# Antibody Fv designs against the ATP synthase epsilon chain from Ponticaulis

Target sequence: MSDAKLNFSLVSPARELFSGQVDHVIAPGSEGEFGVLPNHAPFMSTLRSGRVRIIDGNEVHRYFVHGGFADVTPEGLTILAEEAIRLEDLNEEGIREAITKAEIARSQAGDDKVAQFKAEGDIQRLKAQLEALSEAHH

Starting Fv, with residues numbered sequentially along each chain: VH: EVQLVESGPGLVQPSQSLSITCTVSGFDINLYMFHWVRQSPGKGLEWLGVIFGEPYKRYNAAFISRLSITKDNSKSQVFFKMNSLQPNDTAVYYCDRFSFGYGYENYWGQGTLVTVSA VL: DVLMTQSPLSLPVSLGDQASISCRSSQTVLRYPGNYIVEWYLQKPGQSPKLLIYKSSNRYYGVPDRFSGSGSGTDFTLKISRVEAEDLGVYYCFQFLGGPWTFGGGTKLEIK

Predicted complex (target, then binder):
Amino acid sequence: MSDAKLNFSLVSPARELFSGQVDHVIAPGSEGEFGVLPNHAPFMSTLRSGRVRIIDGNEVHRYFVHGGFADVTPEGLTILAEEAIRLEDLNEEGIREAITKAEIARSQAGDDKVAQFKAEGDIQRLKAQLEALSEAHH
Amino acid sequence: EVQLVESGPGLVQPSQSLSITCTVSGFDINLYMFHWVRQSPGKGLEWLGVIFGEPYKRYNAAFISRLSITKDNSKSQVFFKMNSLQPNDTAVYYCDRFSFGYGYENYWGQGTLVTVSA
Amino acid sequence: DVLMTQSPLSLPVSLGDQASISCRSSQTVLRYPGNYIVEWYLQKPGQSPKLLIYKSSNRYYGVPDRFSGSGSGTDFTLKISRVEAEDLGVYYCFQFLGGPWTFGGGTKLEIK
Repeated sequence: MSDAKLNFSLVSPARELFSGQVDHVIAPGSEGEFGVLPNHAPFMSTLRSGRVRIIDGNEVHRYFVHGGFADVTPEGLTILAEEAIRLEDLNEEGIREAITKAEIARSQAGDDKVAQFKAEGDIQRLKAQLEALSEAHH
Repeated sequence: EVQLVESGPGLVQPSQSLSITCTVSGFDINLYMFHWVRQSPGKGLEWLGVIFGEPYKRYNAAFISRLSITKDNSKSQVFFKMNSLQPNDTAVYYCDRFSFGYGYENYWGQGTLVTVSA
Repeated sequence: DVLMTQSPLSLPVSLGDQASISCRSSQTVLRYPGNYIVEWYLQKPGQSPKLLIYKSSNRYYGVPDRFSGSGSGTDFTLKISRVEAEDLGVYYCFQFLGGPWTFGGGTKLEIK
């Protein structure tokens, strides 16, 4: 029982990005990271934008996820992510440039409330990518 | 402009199958989750199922034996199929695009009335 | 299954009144760590539902600040501080944690 593995999938709308049996997964809850081990009680939760760590022995796979939630069932854990990318594939300089562009778009939206709302969402998502990179270096 | 348009048969005979197509435009269908919801006369909204992509689908347990949701990304379409219809399945059927991460963007189709004859 | 029970089923008001609509889940809509996924929708006659509140308390784009959502655990509330004619219609709560994902039974906000 204590040596059981967790069935885990990381899924985007287009494809499955990771699938396998792992030791545990650490996911970005809105109030802090939480872990899922084998035989975890069933639940569902939305995720804040942040890193997901997939731990299997000595290996740790790291993804940034945005627009995600965790679905824990007796069969295992599925994380759905509207955006998911390996942390190692993120480019800090590119992210900072994208933040600058999104901030300009926000300032140029004028009274367009839809454009303001979307630009603010993009800024928050991109800042979460920077935060996730900072966490990976510590 | 974001649009979702449901297209269905209108009238269905008892015991037959229902197929509804949700045609979407103005966004990349690969980025979003799609719900199917119905509204019967004299009743409220009833959630039927969701597709996040072919790897992840969930159905309302009351319908799981007769319901199938699929999508075709190349056609920008989401498909709803329900078998063994009875008169109490008469309802307006909606498709609904939902996003957790993109400001909770939520767009509903106009709905399509499906009547199951007695 | 998680059931969402709304009350009242009908809420007659005068324009300018405060209105309060309750939604109770049959079990805790538990999220680790404590993120509540309850939404509120308004459906006006002849229209599709429109999102008002997400994550229990956040107003969706374009929703006036007279609308507010609150609650935790099993008990959730939508308040309208000063009802206007455009607010009339049927209000639904919705949850998508603890499957199946479910709507409340609806609350009709109508003129006395």

All structures and binding outcomes here are computed predictions, and none comes from an assay.

1. The first variant changes heavy-chain Tyr56 to Trp, and is predicted to bind neither more strongly nor more weakly than the starting design. Tyrosine hydrogen-bonds to target Asp71 and lies against Phe69, Thr78 and Leu80. Tryptophan keeps only Thr78 and Leu80. Elsewhere, light-chain Phe96 reaches target Phe69, while light-chain Asn35 and Ile37 leave target Thr46. The bond to Asp71 therefore seems dispensable, but the larger ring brings no benefit, and Tyr56 stays.

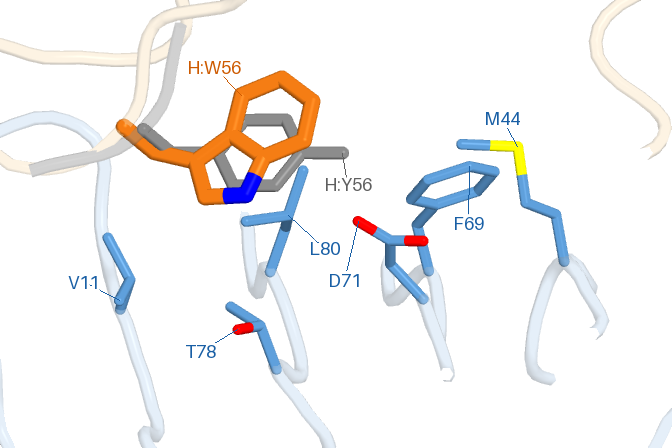
Heavy-chain Tyr56 to Trp near target Phe69, Asp71, Thr78 and Leu80, with the old side chain gray, the new one orange and target residues blue. These views use one predicted model apiece and draw its polar contacts as dashes; the description keeps to bonds found in a majority of the models.

2. Predicted binding after changing light-chain Gly99 to Leu is stronger. Glycine only grazes target Met44, whereas leucine rests against it. Covering this nonpolar side chain with another is the likely source of the gain, though other contacts move too. Light-chain Leu30 meets target Phe43, light-chain Tyr32 bonds to target His40, and heavy-chain Tyr102 reaches target Gln124, while hydrogen bonds from heavy-chain Gly101 to target Glu82 and from light-chain Asn35 to target Thr46 disappear. This variant becomes the working design.

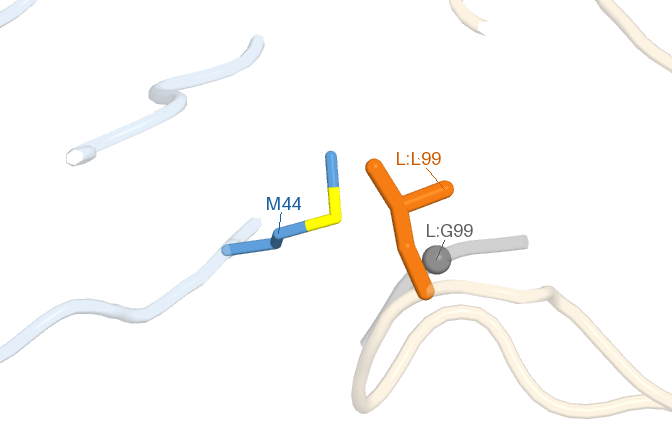
Light-chain Gly99 to Leu beside target Met44.

3. Changing heavy-chain Gly101 to Asp together with light-chain Gly34 to His leaves predicted binding about the same. Aspartate touches and hydrogen-bonds to target His66, which glycine hardly reached, but it also puts a negative charge near target Glu82. In the light chain, histidine loses the backbone hydrogen bond that Gly34 made to target Ser30 and only brushes Ser30 and Glu31. Gains and costs may cancel, and neither substitution is kept.

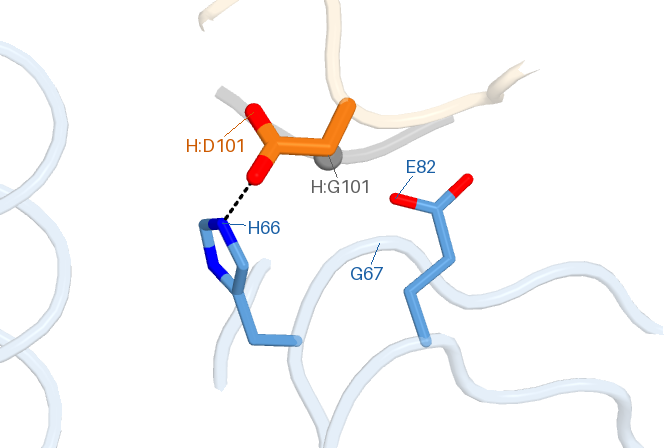
Heavy-chain Gly101 to Asp with target His66, Gly67 and Glu82.

4. If light-chain Arg31 becomes Asp and light-chain Tyr32 becomes Ala, binding is likely to be better. Arginine had no stable partner, while aspartate sits against target Ser45 and hydrogen-bonds to Thr46. Alanine gives up tyrosine's contacts with target His40 and Phe43, still touches Phe34, and uses its backbone to bond to Ser30 and Ser45. The Fv also shifts on the target, so that heavy-chain Phe100 reaches target Leu80 and heavy-chain Gly101 regains its bond to Glu82. Shorter side chains may let this loop settle against the target's serines and threonine, although the two effects cannot be separated. Both substitutions enter the working design.

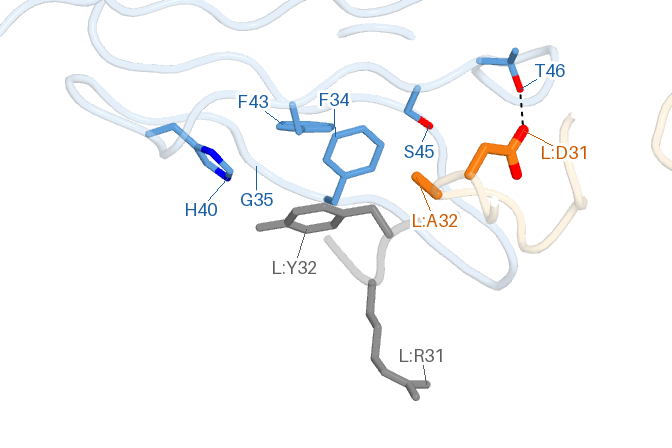
Light-chain Arg31 to Asp and Tyr32 to Ala among target Phe34, His40, Phe43, Ser45 and Thr46.

5. Carrying heavy-chain Phe52 to Tyr and light-chain Leu99 to Ala, the Fv is expected to attach less firmly. Phe52 lies across a largely nonpolar target patch formed by Val11, Ser12, Pro13, Leu80 and Ala81, and also touches Glu82. Tyrosine keeps most of this and adds hydrogen bonds to the backbone of Ala81 and Glu82. Alanine still touches target Met44, but has less surface to offer than leucine. Reduced cover of Met44 or the cost of burying a hydroxyl could each explain the loss. The pair is dropped.

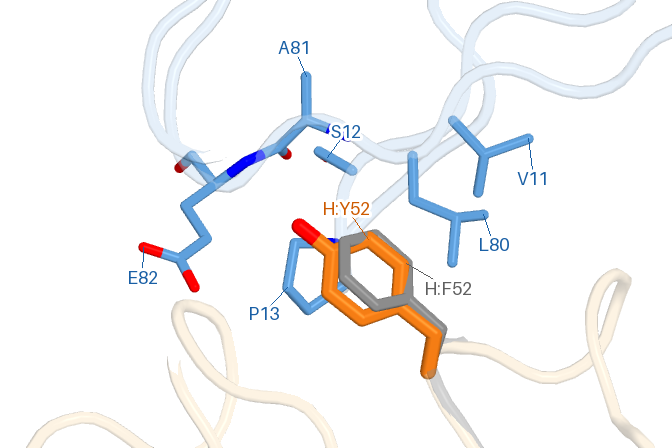
Heavy-chain Phe52 to Tyr over target Val11, Ser12, Pro13, Leu80, Ala81 and Glu82.

6. The variant with heavy-chain Leu31 to Trp and heavy-chain Phe52 to Leu is a weaker predicted binder than the working design. Tryptophan rests on target Ala14, where Leu31 only skimmed Pro13. At position 52, leucine holds target Val11 through Pro13 and Leu80 but loses Ala81 and Glu82. It may be too small to span the patch, though the bulky tryptophan could also be responsible. Neither is retained.

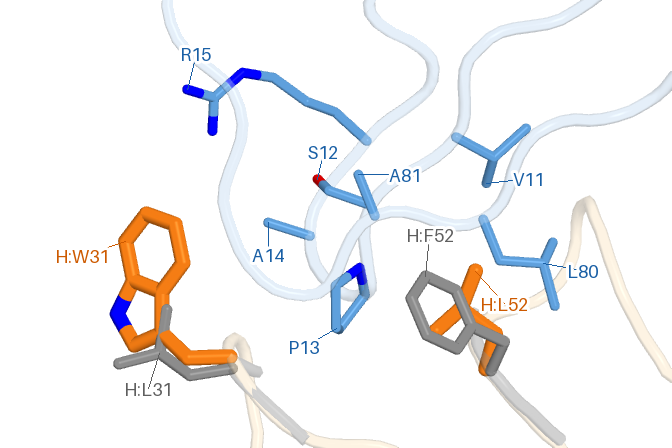
Heavy-chain Leu31 to Trp and Phe52 to Leu near target Val11, Pro13, Ala14, Leu80 and Ala81.

7. Modelled binding after changing light-chain Pro33 to Asn and light-chain Phe96 to Arg is weaker. Proline nestles against target Thr46, Leu47 and Arg48. Asparagine leaves these for target Ser30 and bonds to its backbone. Arginine all but loses the contact that Phe96 made with target Phe69, and heavy-chain Phe100 trades target Leu80 for Thr46. Both substitutions replace a nonpolar ring with a flexible polar side chain, and the new hydrogen bond apparently does not repay the lost packing. The working design is unchanged.

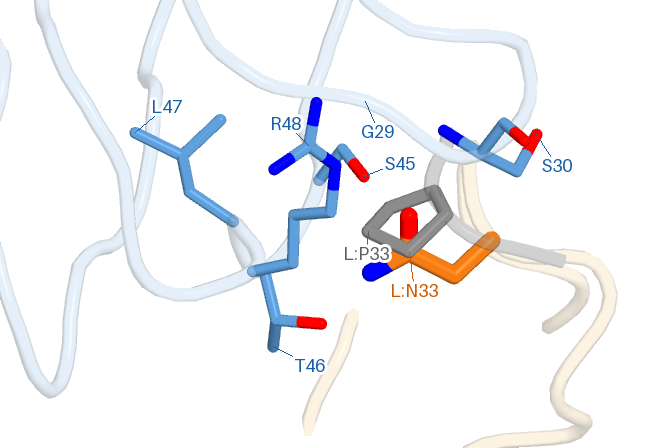
Light-chain Pro33 to Asn with target Ser30, Thr46, Leu47 and Arg48.

8. Heavy-chain Ser99 to Lys, combined with light-chain Tyr54 to Arg, produces weaker predicted binding. Serine hydrogen-bonds to target Glu82. Lysine touches Glu82 but forms neither that bond nor a salt bridge, despite its opposite charge. Light-chain Tyr54, a framework residue, was at the fringe of target Phe117, and arginine finds no lasting contact. Heavy-chain Phe52 also loses Glu82, and light-chain Phe96 loses target Phe69. The site may suit a short hydrogen-bond donor better than a long cation, but lysine is not tested alone. Both substitutions are discarded.

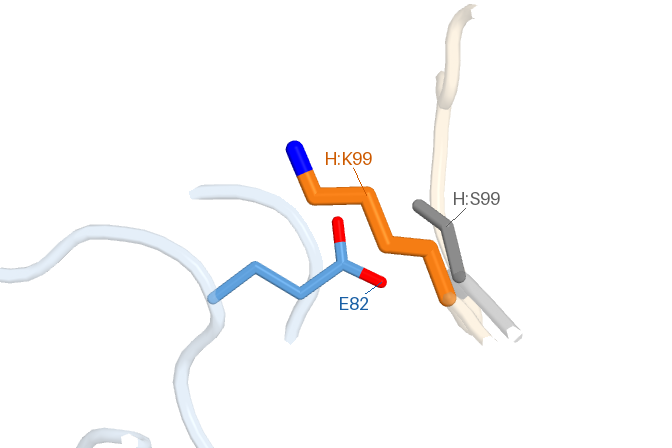
Heavy-chain Ser99 to Lys beside target Glu82.

9. If light-chain Tyr61 becomes Trp, binding is likely to be comparable. Either ring lies against Val114 and Phe117 on a target helix, and heavy-chain Tyr102 picks up target Gln124. Tyrosine seems to cover this nonpolar spot adequately already, so it stays.

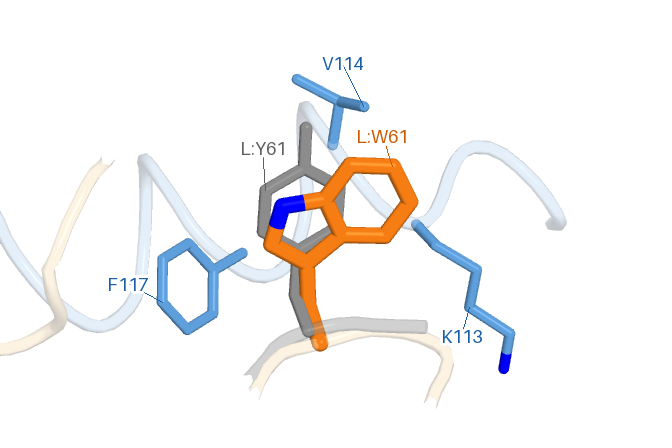
Light-chain Tyr61 to Trp near target Lys113, Val114 and Phe117.

10. With heavy-chain Tyr56 to Leu and light-chain Leu99 to Met, the Fv is predicted to hold the target less firmly. Leu56 loses target Asp71, keeps Thr78 and Leu80, and takes up Val11, while heavy-chain Phe52 comes away from target Val11, Ser12 and Pro13. Methionine touches target Met44 as leucine did. Tryptophan at position 56 lost Asp71 without penalty, so the disturbance of Phe52 is a more plausible cause, although the more flexible methionine may contribute. Neither substitution is carried forward.

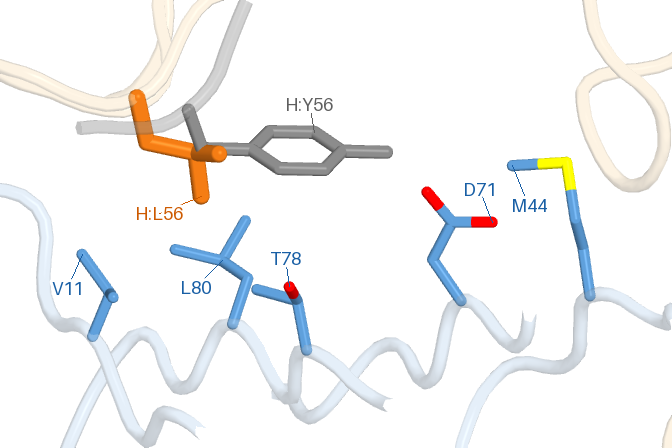
Heavy-chain Tyr56 to Leu with target Val11, Asp71, Thr78 and Leu80.

11. The heavy-chain Gly101 to Val variant is predicted to bind about as well as the working design. Valine exchanges glycine's backbone hydrogen bond to target Glu82 for packing against His66 and Gly67. Heavy-chain Met33 now touches Glu82, and light-chain Phe96 leaves target Phe69. There is evidently room for a side chain here, but the exchange looks even, and valine is not adopted.

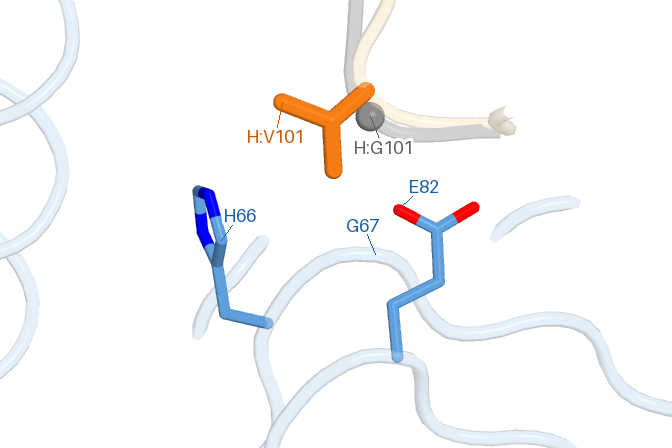
Heavy-chain Gly101 to Val with target His66, Gly67 and Glu82.

12. Computed binding after changing heavy-chain Arg58 to Tyr and heavy-chain Gly101 to Gln is stronger. Arginine formed a salt bridge with target Asp71. Tyrosine hydrogen-bonds to the same residue and also lays its ring against it and Leu80. Neighbouring heavy-chain Tyr56 leaves Asp71 to touch target Val11 and bond to Glu16. Glutamine, like valine, gives up the backbone bond to target Glu82 and rests on His66 and Gly67, while heavy-chain Met33 replaces Phe52 against Glu82. Valine's neutral result hints that the rearrangement around Tyr58 matters, but neither substitution is tested alone. Both join the working design.

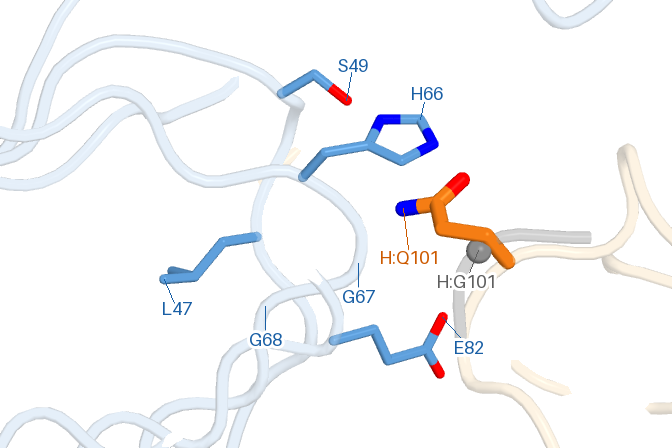
Heavy-chain Gly101 to Gln near target His66, Gly67, Gly68 and Glu82.

13. Heavy-chain Phe52 to Val, paired with light-chain Pro33 to Asp, produces much weaker predicted binding. Of the target patch that phenylalanine covered, valine reaches only Leu80. Aspartate, much like asparagine earlier, abandons target Thr46, Leu47 and Arg48 for Gly29 and Ser30. Heavy-chain Gln101 loses target His66, and light-chain Tyr60 and Leu97 lose target Phe117 and Ser45, respectively. Heavy-chain Tyr56 gains contacts with target Ser9 and Glu16, but removing packing from both chains at once probably outweighs them. The pair is rejected.

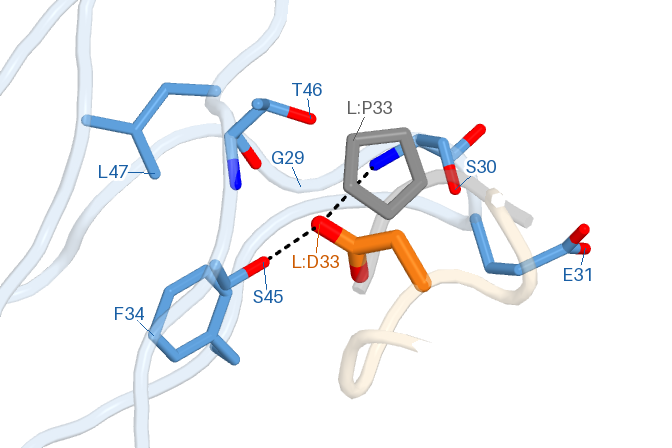
Light-chain Pro33 to Asp with target Gly29, Ser30, Thr46 and Leu47.

14. If heavy-chain Met33 becomes Phe, binding is likely to be poorer. Methionine touched only target Glu82, and phenylalanine adds Pro13, Leu80 and Ala81. These are already partners of heavy-chain Phe52, however, which now loses target Val11, Ser12 and Pro13. The two rings appear to compete for one patch, and new hydrogen bonds from heavy-chain Tyr56 to target Ser9 and from heavy-chain Lys71 to the Pro13 backbone do not make up for it. Met33 stays.

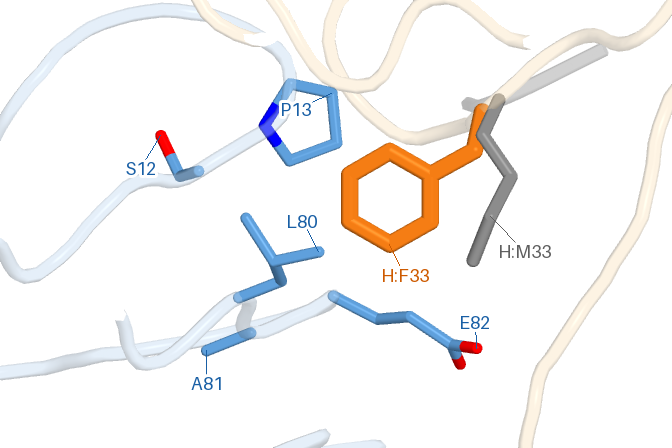
Heavy-chain Met33 to Phe with target Ser12, Pro13, Leu80, Ala81 and Glu82.

The best design overall is variant 12, which carries heavy-chain Arg58 to Tyr and Gly101 to Gln, and light-chain Arg31 to Asp, Tyr32 to Ala and Gly99 to Leu. It is predicted to bind far better than the starting design, with moderate confidence in the modelled interface.

Its sequence is: VH: EVQLVESGPGLVQPSQSLSITCTVSGFDINLYMFHWVRQSPGKGLEWLGVIFGEPYKYYNAAFISRLSITKDNSKSQVFFKMNSLQPNDTAVYYCDRFSFQYGYENYWGQGTLVTVSA VL: DVLMTQSPLSLPVSLGDQASISCRSSQTVLDAPGNYIVEWYLQKPGQSPKLLIYKSSNRYYGVPDRFSGSGSGTDFTLKISRVEAEDLGVYYCFQFLGLPWTFGGGTKLEIK

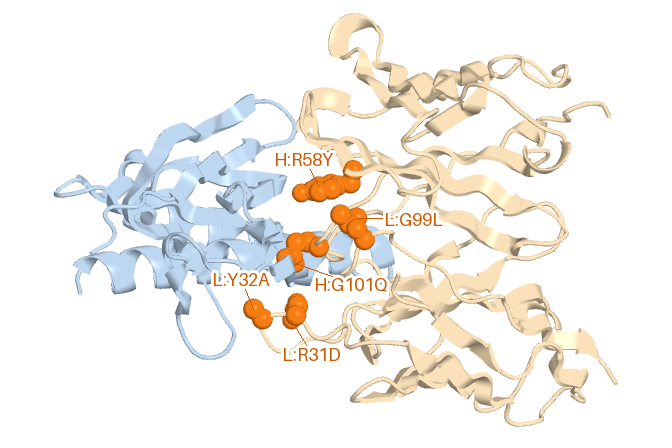
The whole final complex, with the target pale blue, the Fv pale orange and the side chains that differ from the start shown as orange spheres.

On the heavy chain, the predictions favor an undisturbed Phe52 over target Val11, Ser12, Pro13, Leu80 and Ala81. Every variant that replaces it fares worse, though always with a second substitution, and so do both variants in which a neighbour's substitution moves it off Val11 through Pro13. Around it, the favored arrangement has Tyr56 and Tyr58 combining ring packing with hydrogen bonds to target Glu16 and Asp71. A short donor, Ser99, serves target Glu82, and Phe100 covers target Gly67, Phe69 and Leu80. Position 101 tolerates varied side chains, with glutamine against target His66 in the best design.

On the light chain, the predictions favor leucine at position 99 against target Met44, the clearest gain from a single substitution. They also favor the short Asp31 and Ala32 pair bonding to target Thr46 and Ser45, Pro33 against target Thr46 through Arg48, and aromatic rings at positions 60 and 61 on the helix bearing target Val114 and Phe117.

The predictions argue against crowding heavy-chain Phe52, against trading established nonpolar packing for a new hydrogen bond, and against counting on lysine at heavy-chain position 99 to pair with target Glu82. Enlarging heavy-chain Tyr56 or light-chain Tyr61 to tryptophan brings no predicted benefit.